The target is AdaA, a bifunctional transcriptional activator and DNA repair enzyme from Clostridiaceae; the chain used here may be just one of its domains. The binder is a nanobody of 121 residues.

Target sequence: MLISLNKFFSDKMMDLSITKIDRDNKIPHILDYINKNLSKKLSLDLLSSIFYINKYHLCHLFKKNTGFTVQEYVIYKRIMKAKELLSQGISAVETCDAVGFGDYSNFYRYFKKVVGKTPKEFFMQ

Starting nanobody: QVQLQESGGGLVQAGGSLRLSCAASGRTSSIFVVGWFRQAPGKEREFVAAINLLLDTTNYADSVKGRFTISRDNAKNTVYLQMNSLKPEDTAVYYCAARDLERLRPQYDYWGQGTQVTVSS

In silico complex, binder last:
């Protein structure tokens, strides 16, 4: 299930029940922040500051609960957003910047690894 | 839905080599970790090797380091386990497994049916 789907269920099914449960579980809120801010800088320092948790504990908590690192999650979500923008006709260069990659070379590499096609090949389909 | 299919198992003499393949089909775009596990008769299933397809990092059990190599093809749909210098204790059913980032849990989400590897002395 997509992280967006977990948040969707939290917002829809659990709005009434989760407000009565332990609000110290930060992982759903960290995931929501990442998903809403993909175009922006998403450093461990920033996330640590926003969520009042040191970087060491953030990394361990995130990995323990999701099985993935923050970096892996961010890269994946940015590439998924890139697929959406390319499908809307936005160019590969514009898409790279819009999803928060600072380097087209990295965008190209990760897009190909995740999607199995280059951004150009995906765009032309 | 992701399906994993192992191939390449068989009978080999000690000191020999085999190459196992794990072909993935279905919705594979969120599959970033593929691993190999093995289970000998009467034993618990144990980790052998894994590859992170996003970061291109690999991890090996101590018992196979230097003898086994995990790799991938360019299309990321097939992961290989090259097994060299095989020993009788490598005899097991070998399973391919994958972790799905969309599931966001610390488990392998999909498993193949297994392929038998038998190493005779």
């Amino acid at each position: 299930m997509l992280i967006s789907l977990n948040k969707f269920f939290s917002d829809k099914m659990m709005d009434l029940s989760i407000t009565k449960i332990d609000r110290d579980n930060k992982i759903p809120h960290i995931l929501d922040y990442i998903n809403k801010n993909l175009s922006k800088k998403l450093s461990l320092d920033l996330l640590s500051s926003i969520f009042y948790i040191n970087k060491y504990h953030l990394c361990h908590l995130f990995k323990k609960n999701t099985g993935f690192t923050v970096q892996e999650y961010v890269i994946y979500k940015r590439i998924m957003k890139a697929k959406e923008l390319l499908s809307q006709g936005i160019s590969a260069v514009e898409t790279c910047d819009a999803v928060g990659f600072g380097d087209y070379s990295n965008f190209y590499r990760y897009f190909k690894k995740v999607v199995g096609k280059t951004p150009k090949e995906f765009f032309m389909q | 839905q992701v399906q994993l299919q192992e191939s390449g198992g068989g009978l080999v003499q000690a000191g020999g080599s085999l190459r196992l393949s794990c072909a993935a089909s279905g919705r594979t775009s969120s599959i970033f970790v593929v691993g190999w596990f093995r289970q000998a008769p009467g034993k618990e299933r144990e980790f052998v090797a894994a590859i992170n397809l996003l970061l291109d990092t690999t991890n090996y059990a101590d018992s196979v380091k230097g003898r086994f190599t995990i790799s991938r093809d360019n299309a990321k749909n097939t992961v290989y386990l090259q097994m060299n210098s095989l020993k009788p204790e490598d005899t097991a059913v070998y399973y391919c497994a994958a972790r799905d980032l969309e599931r966001l849990r610390p488990q392998y989400d999909y498993w193949g049916q297994g392929t038998q590897v038998t190493v005779s002395s």

Residues are numbered sequentially along each chain, not by an antibody scheme. The site spans a target loop, Gly67 to Thr69, and nearby helical residues, including Leu31, Lys63 to Thr66, Gln71 to Tyr73, Ile75, Tyr76, Tyr110, Lys113 and Val114. Structures and binding changes alike are computed, reflecting how a predictive model rates each interface, and nothing has been measured.

Every swap is in the nanobody, and each mutant is compared with the parent, the best design up to that point.

Problem. Leu54 in CDR2 rests against the target's Glu72, Ile75 and Tyr110, and its backbone hydrogen-bonds to target Lys113. Is p.Leu54His bad news for binding?

Solution. Yes, predicted binding suffers, and the parent stays. The model cannot place the mutant reliably, so there are no new contacts to read. A polar ring probably suits this partly greasy patch less well than leucine does.

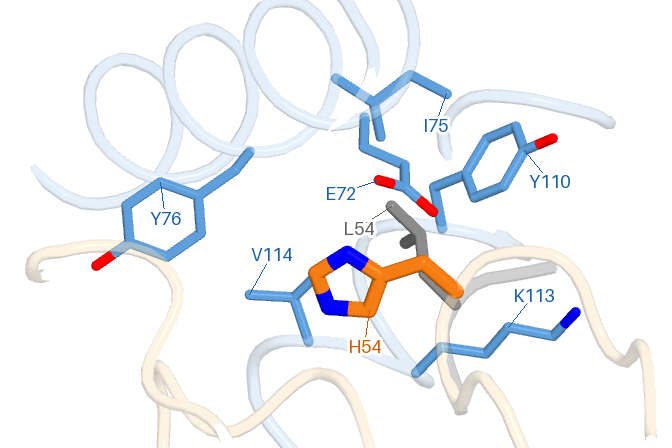
p.Leu54His is laid onto the parent's pose near target Glu72, Ile75, Tyr110 and Lys113, with the old side chain gray, the new one orange and target residues blue. Only one of the repeated predictions is pictured each time, with dashes for its possible hydrogen bonds; the text goes by what most predictions agree on, which may be fewer bonds.

Problem. Asn52 in CDR2 hydrogen-bonds to the target's Glu72. Will p.Asn52Leu let the binder engage the target more strongly?

Solution. No, less strongly by prediction, so the swap is dropped. No dependable pose emerges. Leucine's side chain cannot donate a hydrogen bond, which likely leaves the target's carboxylate short of a partner.

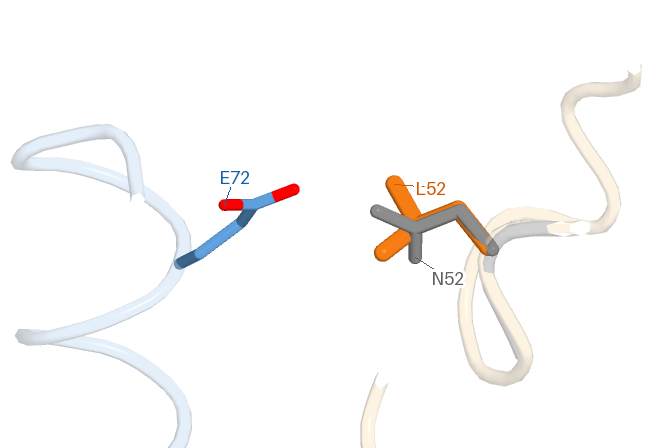
p.Asn52Leu is overlaid on the parent's pose beside target Glu72.

Problem. Pro106 in CDR3 only grazes the target's stretch from Lys64 to Gly67. Can I order p.Pro106Ile without worrying about losing binding?

Solution. No, binding is expected to drop, and proline stays. The mutant's placement is uncertain. Such faint contacts do not explain the loss, but proline restricts the backbone and may help hold CDR3 in shape.

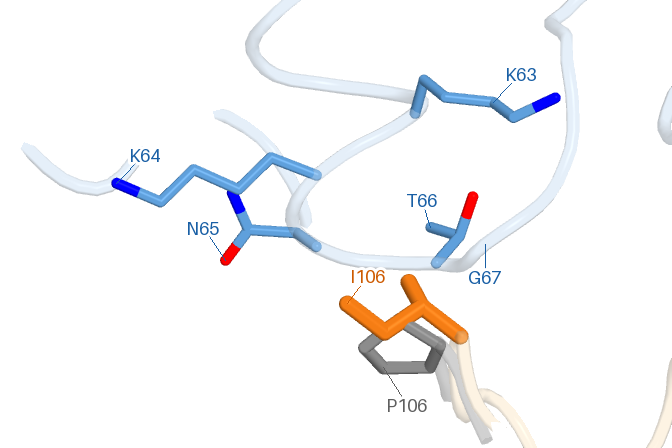
p.Pro106Ile is shown on the parent's pose with target Lys63 through Gly67.

Problem. In CDR3, Leu101 nestles against the target's Phe68, Tyr73 and Tyr76, while Arg103 has no consistent partner. In the computational model, does p.Leu101Arg/p.Arg103Asn tighten or loosen the complex?

Solution. It loosens the modelled complex, and neither swap is kept. No trustworthy pose is found. Pushing a charge into an aromatic patch is a plausible cause, though the two swaps cannot be judged separately.

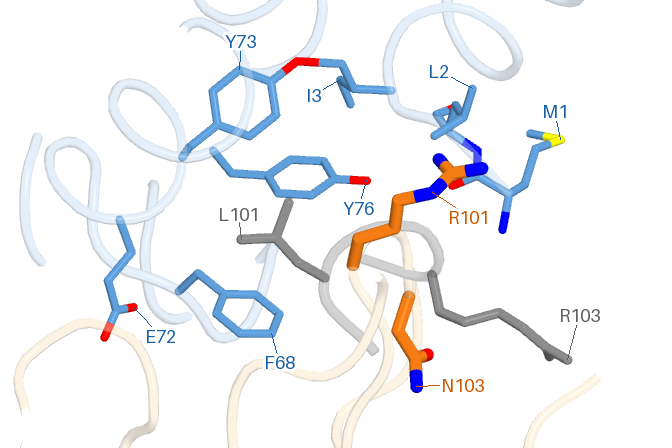
p.Leu101Arg/p.Arg103Asn is laid onto the parent's pose, with target Phe68, Glu72, Tyr73 and Tyr76 among the residues drawn.

Problem. Leu53 in CDR2 just brushes the target's Lys113. Is predicted binding preserved, improved or reduced following p.Leu53Ile?

Solution. Improved in the model, and this mutant becomes the parent. Ile53 brushes Lys113 just as lightly, so the contacts offer no explanation. Isoleucine branches closer to the backbone and might steady the loop.

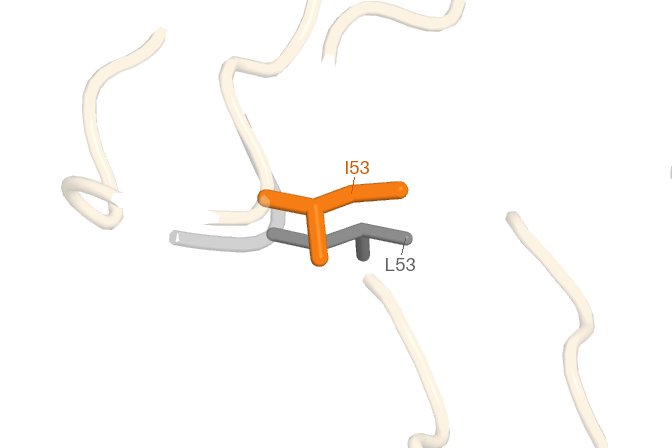
p.Leu53Ile is seen close up, with no target residue near enough to be drawn.

Problem. Ser30 in CDR1 lies against the target's Tyr76. Is the p.Ser30Leu variant worth pursuing for binding?

Solution. No, it is predicted to bind far worse, and Ser30 remains. The model settles on no convincing pose. Leucine can pair well with an aromatic ring, but here it may need more room than there is.

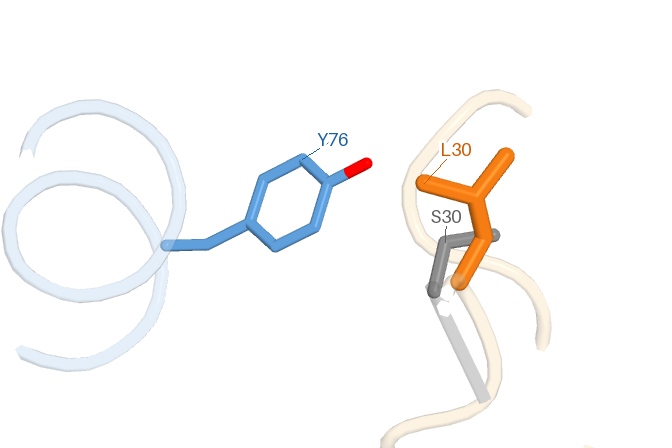
p.Ser30Leu is overlaid on the parent's pose next to target Tyr76.

Problem. Arg105 in CDR3 shares a backbone-to-backbone hydrogen bond with the target's Thr66. Is p.Arg105Gln bad news for binding?

Solution. No, the prediction is about neutral, and the parent is retained. Gln105 makes the same bond, probably because it does not depend on the side chain. Binder Leu104 gains contact with target Phe68 and binder Pro106 with target Asn65, while binder Arg99 loses its hydrogen bond to the target's Gly67 backbone.

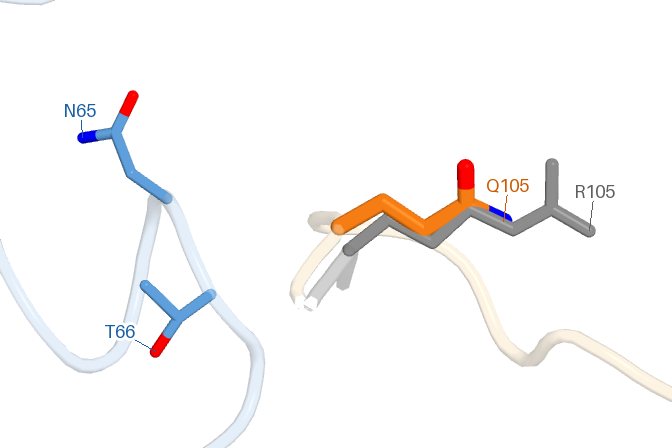
p.Arg105Gln is shown with target Asn65 and Thr66.

Problem. Leu101 in CDR3 still sits among the target's Phe68, Tyr73 and Tyr76. Will p.Leu101Ile let the binder engage the target more strongly?

Solution. Yes, much more strongly by prediction, and the swap joins Ile53 in the new parent. Ile101 keeps those aromatic neighbours and also reaches target Glu72. The two side chains are equally large and both nonpolar, so a better fit of shape is the likely gain. A hydrophobic preference would also fit the earlier loss with the mutant carrying Arg101.

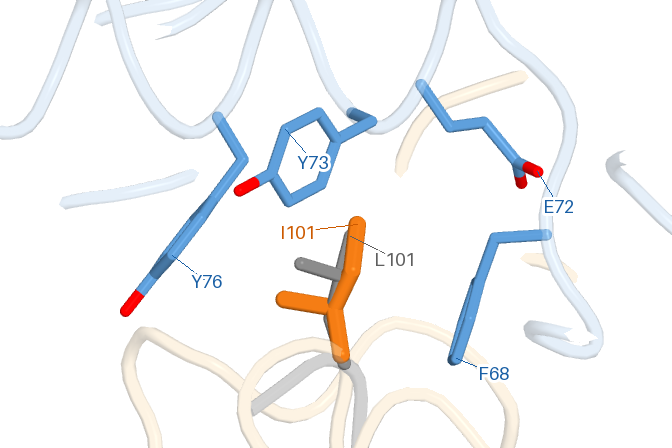
p.Leu101Ile is shown among target Phe68, Glu72, Tyr73 and Tyr76.

Problem. Val33 in CDR1 hardly reaches the target's Phe68, and Asn52 in CDR2 hydrogen-bonds to target Glu72. Can I order p.Val33Trp/p.Asn52Arg without worrying about losing binding?

Solution. Yes, going by the prediction: binding should improve greatly, and both swaps carry forward. Trp33 presses against Phe68. Arg52 lies along Glu72, forms a salt bridge with it and hydrogen-bonds to the target's Gly67 backbone, although it also comes near the like-charged target Lys63.

Elsewhere, the binder's Ile53 backbone bonds to target Lys113, its Leu55 meets Gln71 and its Pro106 meets Asn65. Binder Ser30 leaves target Tyr76, and binder Leu54 leaves Ile75 and Tyr110. Aromatic packing and charge pairing could both contribute, but this mutant cannot divide the credit.

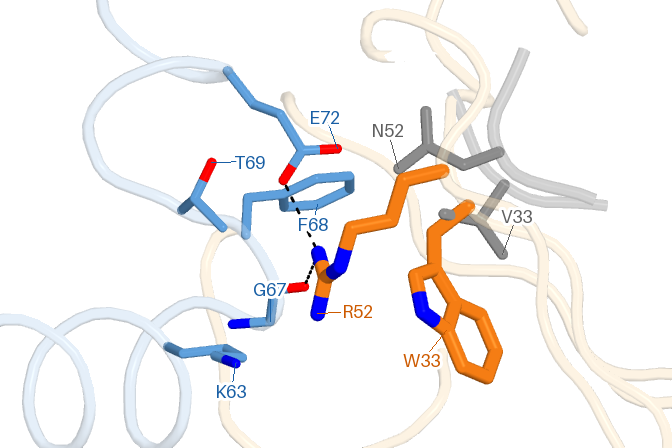
p.Val33Trp/p.Asn52Arg is shown with target Lys63, Gly67, Phe68, Thr69 and Glu72.

Problem. Glu102 in CDR3 leans on the target's Tyr76 and hydrogen-bonds to it. In the computational model, does p.Glu102Tyr tighten or loosen the complex?

Solution. It loosens the modelled complex sharply, so Glu102 stays. Tyr102 only skims Tyr76. Binder Arg52 loses its bond to target Gly67 and its packing against Glu72, and binder Leu54 loses its backbone bond to Lys113. The binder regains the Ser30 contact with Tyr76 and the Arg105 backbone bond to Thr66, apparently too little to compensate. A compact carboxylate probably accepts Tyr76's hydrogen bond in a way the bulky ring cannot.

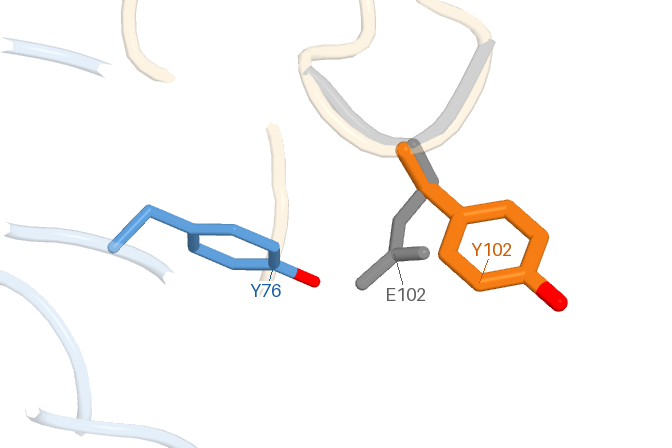
p.Glu102Tyr is shown beside target Tyr76.

Problem. Leu55 in CDR2 contacts the target's Gln71 and Glu72, and Pro106 in CDR3 contacts target Asn65. Is predicted binding preserved, improved or reduced following p.Leu55Met/p.Pro106Tyr?

Solution. Greatly reduced in the model, and both swaps are discarded. Met55 keeps leucine's partners and adds target Tyr110, while Tyr106 touches target Lys64 in place of Asn65. Binder Ser30, Arg99 and Ile101 gain contacts, but Arg52 no longer packs against target Glu72. These changes do not clearly account for so large a drop. Losing proline is a suspect, given the Ile106 result, but methionine is not cleared.

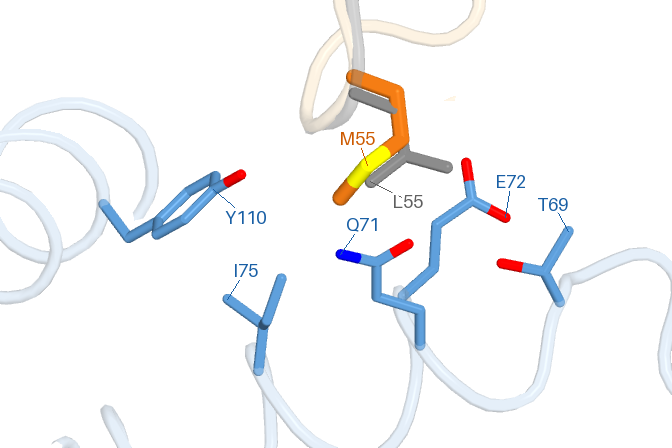
The p.Leu55Met swap is shown with target Gln71, Glu72, Ile75 and Tyr110.

Problem. Phe32 in CDR1 fits against the target's Tyr76 and Val114. Is the p.Phe32Lys variant worth pursuing for binding?

Solution. No, its predicted binding is far weaker, and the parent stands. The mutant cannot be positioned with confidence. Lysine likely gives up the ring's broad nonpolar contact while bringing a positive charge near target Lys113.

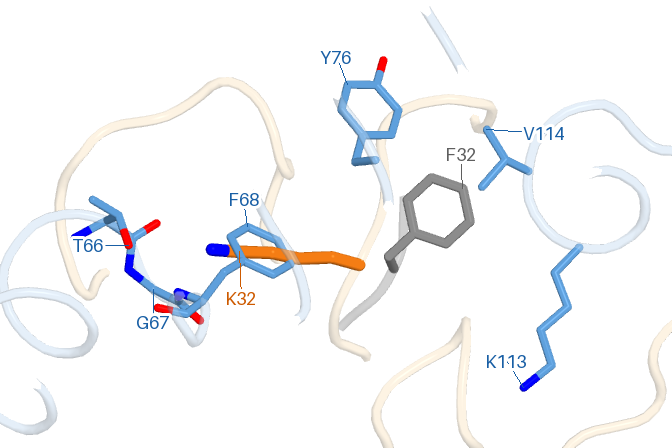
p.Phe32Lys is laid onto the parent's pose near target Phe68, Tyr76, Lys113 and Val114.

Problem. Leu54 in CDR2 now rests against the target's Glu72, with its backbone bonded to target Lys113. Is p.Leu54Glu bad news for binding?

Solution. Yes, predicted binding suffers badly, so leucine stays. No reliable pose results. Glutamate might have paired with Lys113, but it would also crowd the negative Glu72. Together with the histidine mutant, this suggests a preference for a nonpolar side chain.

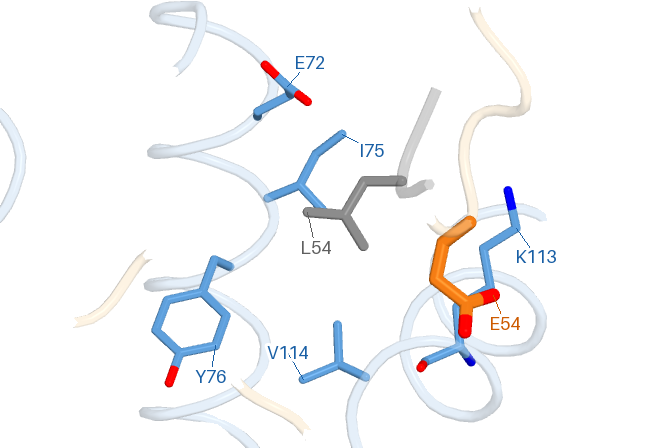
p.Leu54Glu is overlaid on the parent's pose near target Glu72, Ile75 and Lys113.

Problem. Ser29 in CDR1 grazes the target's Val114, and Leu55 in CDR2 contacts target Gln71 and Glu72. Will p.Ser29Lys/p.Leu55Pro let the binder engage the target more strongly?

Solution. No, much less strongly by prediction, and neither swap survives. The binder shifts, leaving Lys29 without a steady partner and Pro55 touching only Glu72. Binder Phe32 and Arg52 pick up target Phe68 but lose their packing against Val114 and Glu72, respectively. Binder Ile53 trades its backbone bond to Lys113 for contact with Val114. Proline may distort CDR2, though neither swap is tested alone.

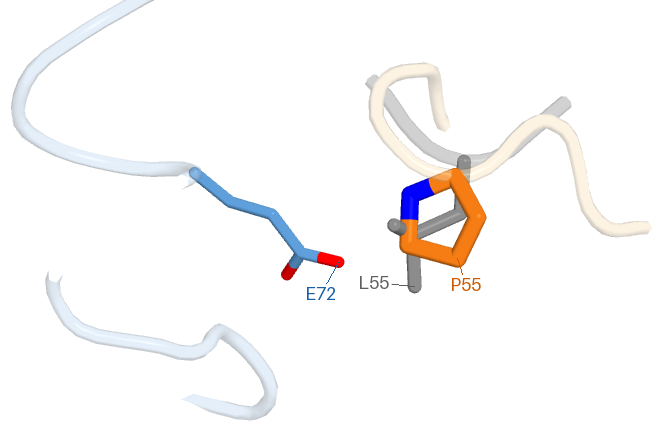
The p.Leu55Pro swap is shown near target Glu72, with the old binder laid onto the new pose.

Problem. Arg52 in CDR2 touches and salt-bridges the target's Glu72, bonds to the target's Gly67 backbone and sits near target Lys63. Can I order p.Arg52Phe without worrying about losing binding?

Solution. No, binding is expected to fall, and arginine is kept. Phe52 contacts target Phe68 and Glu72 but makes neither polar bond. Binder Leu54 and Leu55 leave Glu72, the former for target Lys113 and Val114, the latter for Tyr110. Removing the charge near Lys63 apparently does not repay the loss. As with Leu52, the likely lesson is that Glu72 needs a polar partner here.

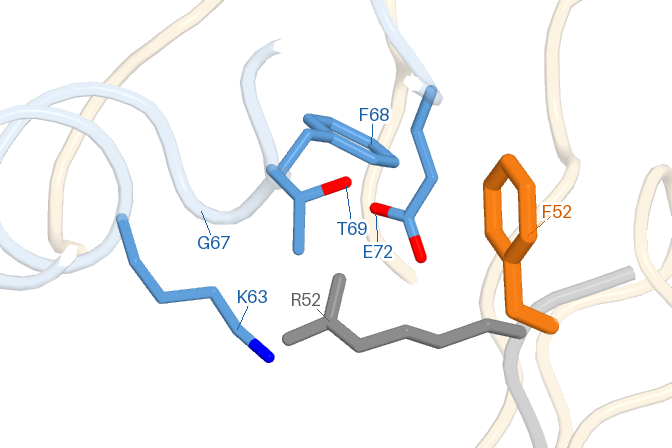
p.Arg52Phe is shown with target Lys63, Gly67, Phe68, Thr69 and Glu72.

The best design overall is p.Val33Trp/p.Asn52Arg/p.Leu53Ile/p.Leu101Ile. Its interface is modelled with confidence, and it is predicted to bind far better than the starting nanobody.

Final sequence: QVQLQESGGGLVQAGGSLRLSCAASGRTSSIFWVGWFRQAPGKEREFVAAIRILLDTTNYADSVKGRFTISRDNAKNTVYLQMNSLKPEDTAVYYCAARDIERLRPQYDYWGQGTQVTVSS

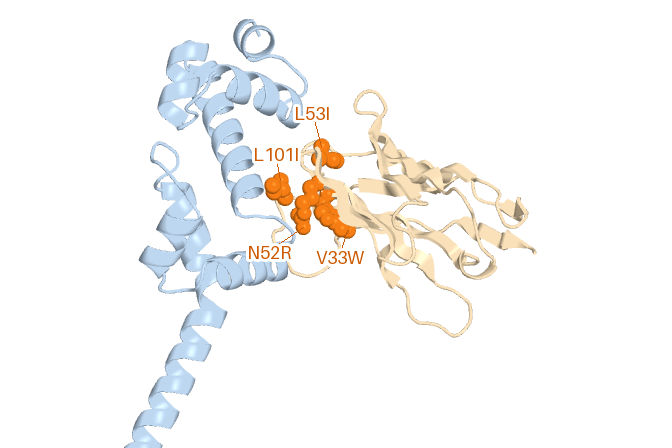
The whole final complex is shown with the target pale blue, the binder pale orange and the side chains that differ from the start as orange spheres.

For this target, the predictions favor nonpolar cover over Phe68, Tyr76 and Val114, supplied by binder Phe32, Ile101 and Trp33, the last tested only alongside Arg52. They also favor well-placed polar partners: binder Arg52 for target Glu72 and the Gly67 backbone, and binder Glu102 for target Tyr76. Isoleucine is preferred at binder position 53 and leucine at 54, and both bond to target Lys113 through their backbones. Binder Asp56 salt-bridges Lys113, Arg99 contacts Gly67 and Phe68, and Leu104 contacts Leu31, Thr66 and Tyr73, but none of these binder residues is ever varied.

The predictions argue against lysine at binder position 32, polar or acidic side chains at 54, purely hydrophobic ones at 52, added bulk at 30 or 102, and replacing Pro106. Position 105 tolerates glutamine. Arginine at 101 and replacements for Leu55 also call for caution, although they lose predicted binding only in mutants that carry a second swap.